The site on this LprI family lysozyme inhibitor posed two chemical problems at once. One part was a loop rich in aspartates, whose charges and exposed backbone need polar partners when buried. The other was a helical face of alanines and larger nonpolar residues, interrupted by a lysine. An antibody Fv had to complement both.

Target sequence: MTVCRRVVFSVLALTMATLSPAAGRAADPSFDCDRPKGEIETLICGDDELAALDVELAKAFAGALARSAANNVQDLRSSQDDWVKARNACRQADDKRGCAIDAYRKRLGEI

Starting Fv: VH: DVQLQESGPGLVKPSQSLSLTCSVTGYSKPRRSSWSWIRQFPGNKLEWMGYISHSGSTSFNPSLKSRFSITRDTSKNQFFLKLNSVTTEDTATYYCTRNFGHVSAFHFWGQGTSVTVSS VL: DIQLTQTTSSLSASLGDRVTISCRASQDVGVDLNWYQQKPDGTVKLLIYYAYLLKSGVPSRFTASGSGRDYSLAISNLEQEDIATYFCQQSDDSLTTFGGGTKLEIK

This is the structural model for those sequences.
């Protein structure tokens, strides 16, 4: 009976509509945007995609710390400090936003 | 530095409404910030009450049902709590906080204001 | 609702000691767990966010660890200023909740 298939599709459509993103969930980055440390942090604070990437990376780095043996934790923290410096060097790029997006996506692949 | 200060009445009678103000200073530019109200009951239990986002969207703890609202005055950098129909169970210290990092990590807290609900 | 249990309500230690404060989640919250310090005067500060990340300005003698649903805050080289109540908080669910707190006393 073709009528039953139409009812099933209607139920699925209602279910998909309930998955819309909740309003007011725009992210801050993981750092304090009232005191950004330089031009690239200021850029991140004004950009939804960069702010979301920053949160994703902060969570990924926390997960990497959780998986690391005690003797490797300091090396991981030092490499993250070095990465932050490399990200902030994007202030010298012609496309600062693209440079920062690329830095985040590359780092997410490495950790 | 961002600083938060709660203010309002310390004593409220049962069945009345509680209104509190959070005043924010040290705020250099509007940012994507979320602000929360948190209360601490006698016996030290902490309860998150709800938040308001930089866009004005709100989310509330279901335990408060429809009694609770948050509003803001962006021209004065103030946020407001209103809790209707209070009982002695609403006796607590009330904190306002600033959230960031997309999740409800409460990075800055006000000093807290004590509210007693009593006849 | 996600419950956080801090089974130790009070803990005594000496200056210079290392202590560990435990928090168990009723389900896995991943890295969405935070730690707070509440001083006796009622002031509250964030210490650790995303389970492992030290907030800027917090001494490095504060560290955090976790395994499964068990999370820990460790404080080494205890100082007088560490007299406080310590709370865990989960932010994995839209309804964030707190542990019951662990009061640290210096004997």
């Amino acid at each position: 009976m073709t009528v039953c298939r139409r009812v099933v599709f209607s139920v699925l459509a209602l279910t998909m509509a309930t998955l819309s993103p909740a309003a007011g969930r725009a992210a801050d980055p993981s750092f304090d945007c009232d005191r950004p440390k330089g031009e690239i942090e200021t850029l991140i604070c004004g950009d939804d995609e960069l702010a979301a990437l920053d949160v994703e990376l902060a969570k990924a780095f926390a997960g990497a710390l959780a998986r690391s043996a005690a003797n490797n934790v300091q090396d991981l923290r030092s490499s993250q400090d070095d990465w932050v410096k490399a990200r902030n060097a994007c202030r010298q790029a012609d496309d600062k936003r693209g440079c920062a997006i690329d830095a985040y996506r590359k780092r997410l692949g490495e950790i | 530095d961002v600083q938060l200060q709660e203010s309002g009445p310390g004593l409220v009678k049962p069945s009345q409404s509680l209104s509190l103000t959070c005043s924010v200073t040290g705020y250099s530019k509007p940012r994507r910030s979320s602000w929360s109200w948190i209360r601490q009951f006698p016996g030290n239990k902490l309860e998150w009450m709800g938040y308001i986002s930089h866009s004005g969207s709100t989310s509330f703890n279901p335990s408060l049902k429809s009694r609770f609202s948050i509003t803001r005055d962006t021209s004065k950098n103030q946020f407001f709590l209103k809790l209707n129909s209070v009982t002695t169970e609403d006796t607590a210290t009330y904190y306002c906080t600033r959230n960031f990092g997309h999740v409800s990590a409460f990075h800055f807290w006000g000093q807290g204001t004590s509210v007693t609900v009593s006849s | 609702d996600i419950q956080l249990t801090q089974t130790t309500s009070s803990l005594s230690a000496s200056l210079g000691d290392r202590v560990t404060i435990s928090c168990r989640a009723s389900q896995d919250v991943g890295v969405d767990l935070n730690w707070y310090q509440q001083k006796p005067d009622g002031t509250v500060k964030l210490l650790i966010y995303y389970a492992y990340l030290l907030k800027s300005g917090v001494p490095s003698r504060f560290t955090a660890s976790g395994s499964g649903r068990d999370y820990s805050l460790a404080i080494s080289n205890l100082e007088q200023e560490d007299i406080a109540t310590y709370f865990c908080q989960q932010s994995d669910d839209s309804l964030t909740t707190f542990g019951g707190g662990t009061k640290l006393e210096i004997k």

Residues are numbered sequentially along each chain. All structures and effects described here came from computation, and none was measured in an experiment. In the starting model, the heavy chain covered the loop, with salt bridges to target D28, D34 and R35 and another to nearby D48. The light chain lay along the helix from target A58 to A66.

The first mutant combined light-chain Y50W and Y52Q. Y50 had rested on target A58 and K59, and Y52 on L65 and A66. It was a poorer predicted binder than the starting design, which remained the current lead. No reliable pose emerged, but a bulkier ring and a polar amide may have fitted the helix less well.

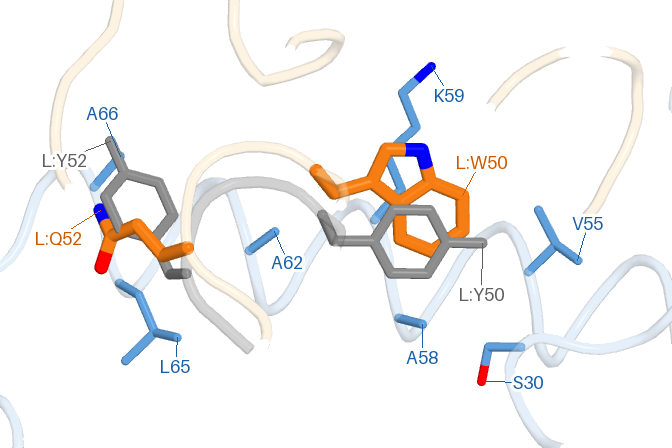
Light-chain Y50W and Y52Q near target A58, K59, L65 and A66, with old side chains in gray, new ones in orange and target residues in blue. In every panel, a dashed line is a polar contact in that particular model; the discussion ignores those that don't recur across predictions.

Light-chain D32N and Y50M replaced the aspartate paired with target K59 and the tyrosine over A58 and K59. Predicted affinity fell sharply, and the binding geometry was uncertain. Losing both a charge and a ring around the same lysine was a plausible cause.

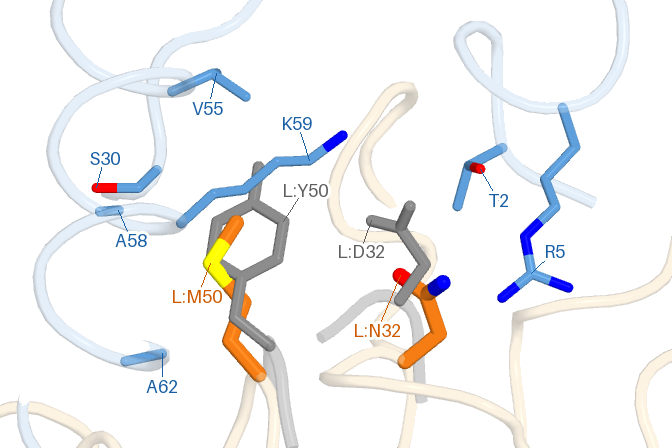
Light-chain D32N and Y50M near target V55, A58, K59 and A62.

Heavy-chain Y51W changed a residue with no steady target contact, while light-chain Y52D replaced the ring on target L65 and A66. This pair was predicted to bind much worse and could not be placed with confidence. A carboxylate would be costly to bury against that nonpolar patch, although the tryptophan could also have disturbed the Fv.

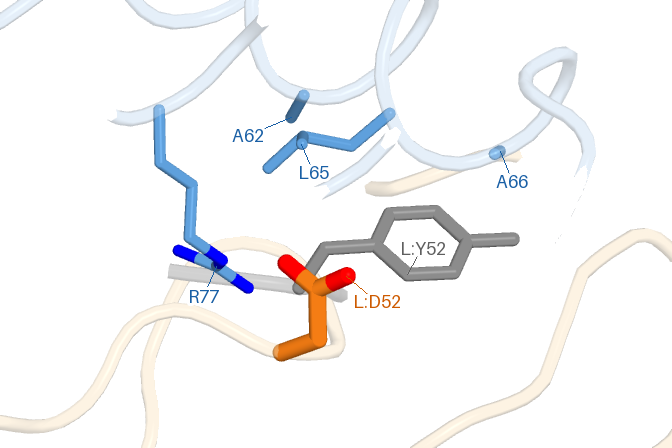
Light-chain Y52D near target A62, L65, A66 and R77.

The next mutant carried heavy-chain K29L and S33G with light-chain D32T and Y50S. K29 had no stable partner, S33 grazed target D28, and the light-chain pair had held K59. The modelled interaction got far weaker, leaving no dependable pose. Stripping K59 of its partners again looked costly, though the heavy-chain mutations may have contributed.

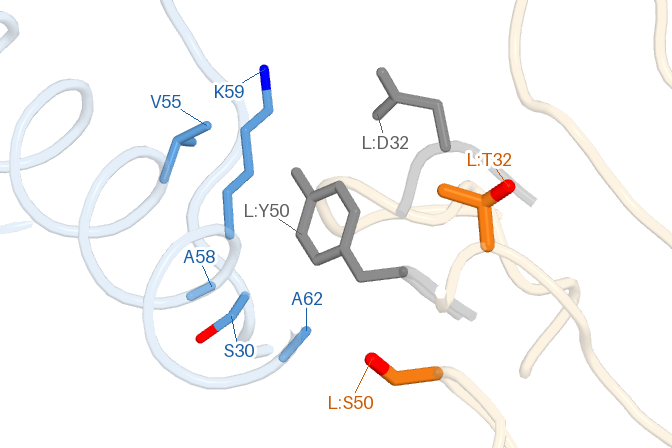
Light-chain D32T and Y50S near target A58, K59 and A62.

Heavy-chain R32W and F100R exchanged charged and aromatic character. R32 had touched target A26 and A27 and paired with D48, while F100 lay against D28, F31 and D32. Together they were predicted to be harmless, and the current lead stayed. W32 leaned on D48 without a salt bridge, R100 hydrogen-bonded to the backbone of target S30, and heavy-chain H102 lost target V55. The new contacts may have offset those lost.

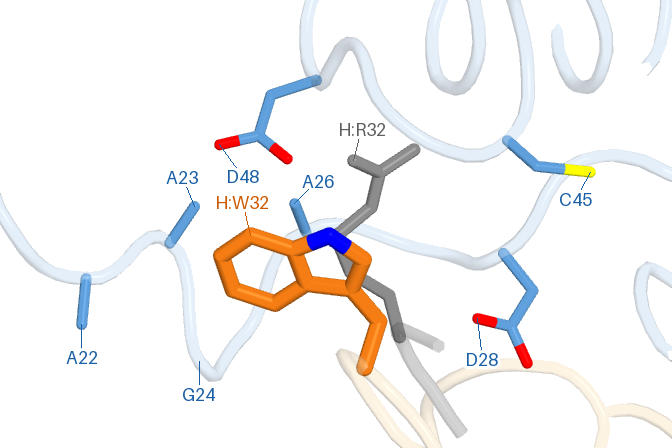
Heavy-chain R32W near target A26, D28, C45 and D48.

Heavy-chain R98K and F100H altered the arginine bridging target D28 and D34 and the neighboring phenylalanine on the loop. Predicted affinity hardly moved, and neither was kept. K98 retained only the D34 bridge, and H100 brushed the loop at scattered points between A27 and C33. One salt bridge apparently sufficed in this setting.

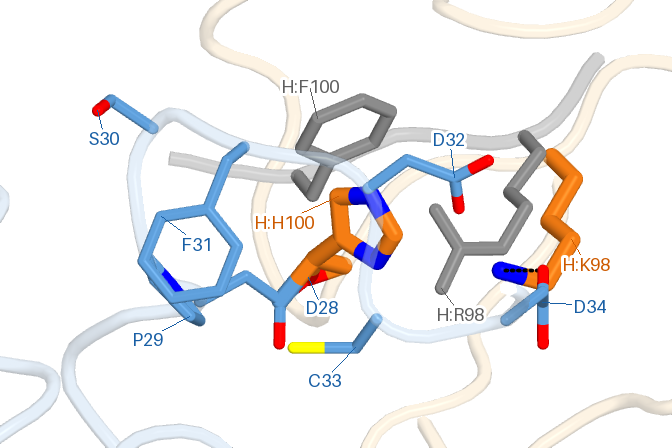
Heavy-chain R98K and F100H near target D28, F31, D32 and D34.

Heavy-chain P30S and S53T involved two residues without steady target contacts. The mutant was a better predicted binder and became the current lead. The pose shifted and S30 lightly touched target D34, while T53 still had no partner. Removing proline may have let CDR-H1 settle differently, but the contacts did not explain the gain.

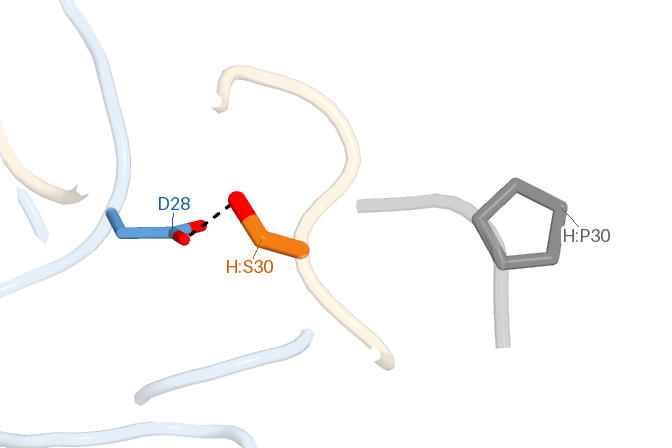
Heavy-chain P30S near target D28, with the old binder laid onto the new pose.

Heavy-chain S59I and light-chain T96K likewise changed residues with no lasting hold on the target. The modelled interaction was about as strong as before, so the current lead stood. Neither new side chain found a partner, which probably explained their indifference, although the pose moved and heavy-chain S33 gained a hydrogen bond to target D28.

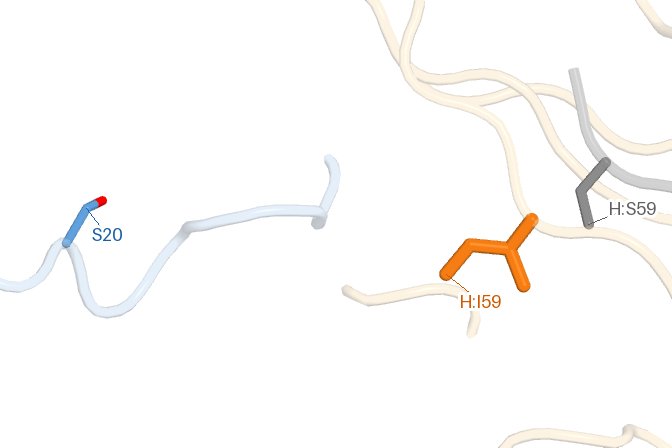
Heavy-chain S59I near target S20.

Light-chain V31H and L95I replaced a valine nestled against target K59 and A62 and a leucine with no regular contact. The result was a much poorer predicted binder with no trustworthy pose. A larger, polar imidazole may not have fitted so close to the helix.

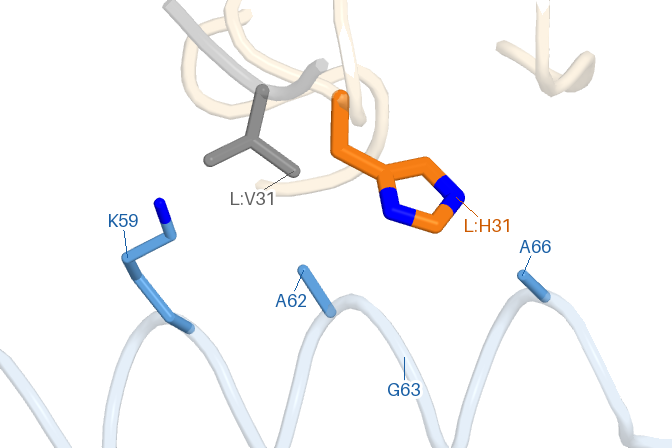
Light-chain V31H near target K59, A62, G63 and A66.

Heavy-chain K29D and F100P changed an unpartnered lysine and the ring that now lay on target F31 and D32. Predicted affinity fell. D29 made no steady contact, and P100 only skimmed D28 and D32. Since arginine and histidine had been tolerated at position 100, proline's short reach or rigid backbone seemed more suspect than the loss of phenylalanine itself. Added negative charge near an acidic loop could also have hurt.

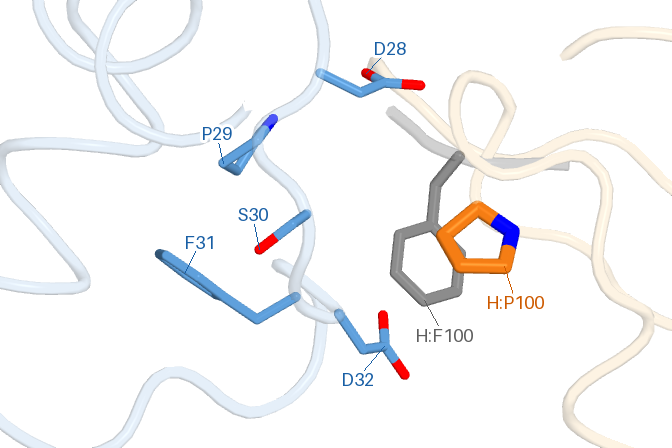
Heavy-chain F100P near target D28, P29, S30, F31 and D32.

Heavy-chain Y27L and light-chain V31T replaced a tyrosine just reaching target D34 and the valine on K59 and A62. They were predicted to be harmful together. Both new residues met those partners only faintly. In a shifted pose, heavy-chain S30 and G101 gained target C33 and P29, respectively, while heavy-chain R32 lost A27. Threonine is close to valine in size, so its hydroxyl may have been unwelcome against the helix.

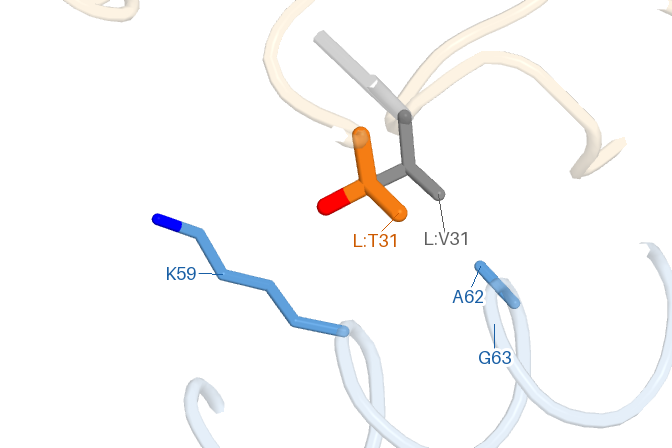
Light-chain V31T near target K59, A62 and G63.

Heavy-chain S28L was paired with light-chain Y52Q. S28 had hydrogen-bonded to target D34 through both side chain and backbone. Y52 had covered A62, L65 and A66, with its backbone bonded to R77. The mutant was predicted to bind worse. L28 only grazed D34, and Q52 kept just L65. The lost hydrogen bonds and nonpolar coverage probably outweighed several contacts gained elsewhere.

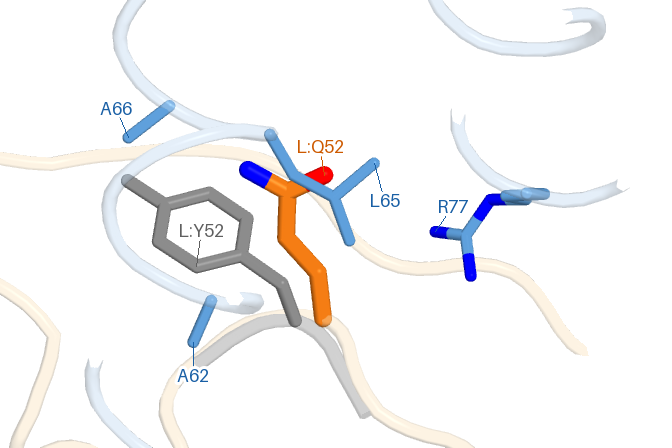
Light-chain Y52Q near target A62, L65, A66 and R77.

Another mutant joined heavy-chain S55E to light-chain Y52L, K55W and L95P. Of the old residues, only Y52 had steady contacts, with the helix and target R77. Predicted affinity rose greatly, and all four entered the current lead. L52 kept L65, A66 and the backbone bond to R77, while W55 made new contact with target S30, F31 and D32. E55 brushed R25, and P95 had no partner. The pose shifted, adding hydrogen bonds from heavy-chain V2 and S33 to target D34 and D28. Tryptophan's broad ring on the loop and leucine's nonpolar fit to the helix were likely contributors, but neither was tested alone.

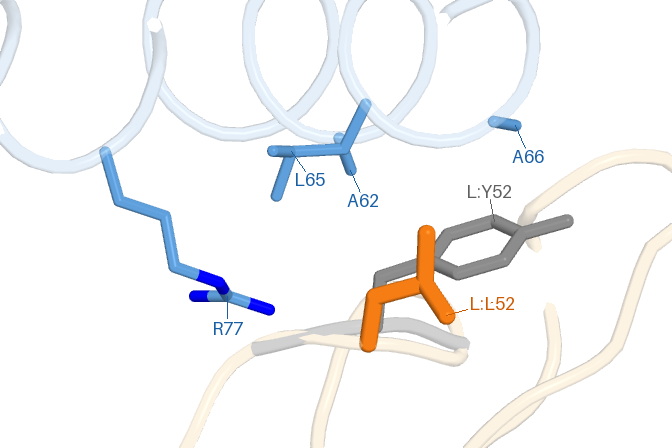
Light-chain Y52L near target A62, L65, A66 and R77.

Heavy-chain R98K was next combined with light-chain L53G. R98 had bridged target D28 and D34, and L53 had lain against A58, F61 and A62. The modelled interaction weakened drastically, and no convincing pose remained. Because R98K had been tolerated earlier, deleting the leucine's nonpolar contact was the likelier cause, though the background had since changed.

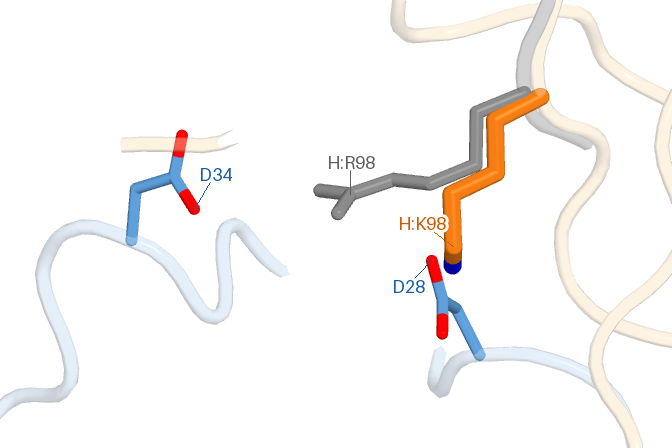
Heavy-chain R98K near target D28 and D34, with the mutant laid onto the earlier design's pose.

Heavy-chain H54Y and light-chain T96Y put tyrosines at two positions lacking steady target contacts. The pair was predicted to be helpful and joined the current lead. Y54 just reached target A26, Y96 had no partner, and heavy-chain H107 lost a hydrogen bond to target D28. These contacts offered little explanation for the improvement.

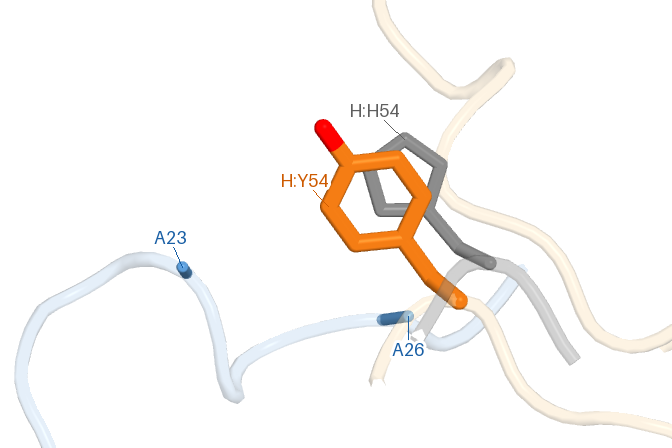
Heavy-chain H54Y near target A23 and A26.

That mutant was the best overall, a far better predicted binder than the start, with a confidently modelled interface. It carried heavy-chain P30S, S53T, H54Y and S55E and light-chain Y52L, K55W, L95P and T96Y.

Final Fv: VH: DVQLQESGPGLVKPSQSLSLTCSVTGYSKSRRSSWSWIRQFPGNKLEWMGYITYEGSTSFNPSLKSRFSITRDTSKNQFFLKLNSVTTEDTATYYCTRNFGHVSAFHFWGQGTSVTVSS VL: DIQLTQTTSSLSASLGDRVTISCRASQDVGVDLNWYQQKPDGTVKLLIYYALLLWSGVPSRFTASGSGRDYSLAISNLEQEDIATYFCQQSDDSPYTFGGGTKLEIK

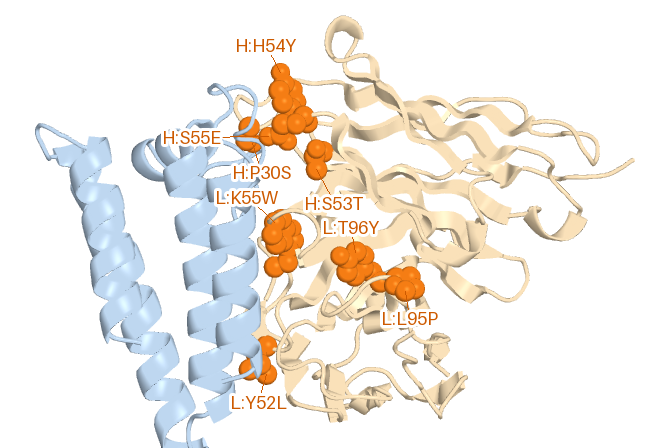
The final complex, with the target in pale blue, the binder in pale orange and side chains differing from the start as orange spheres.

On the helix, the predictions favored nonpolar side chains: light-chain V31 against target K59 and A62, L52 against L65 and A66, and L53 against A58, F61 and A62. They also favored keeping light-chain D32 and Y50 around K59. On the loop, they favored the large ring of light-chain W55 over target S30 to D32 and a positive charge at heavy-chain 98 facing D28 and D34. Heavy-chain D1 and R32 supplied further salt bridges to R35 and D48, though R32 appeared replaceable. Heavy-chain S33, E55 and G101 added hydrogen bonds to target A26 or D28.

With the caution that every mutation was tested alongside others, the predictions argued against polar side chains at light-chain 31 and 52, glycine at light-chain 53, and giving up the partners of target K59. In the heavy chain, they argued against proline at 100 and a nonpolar replacement for S28 beside target D34.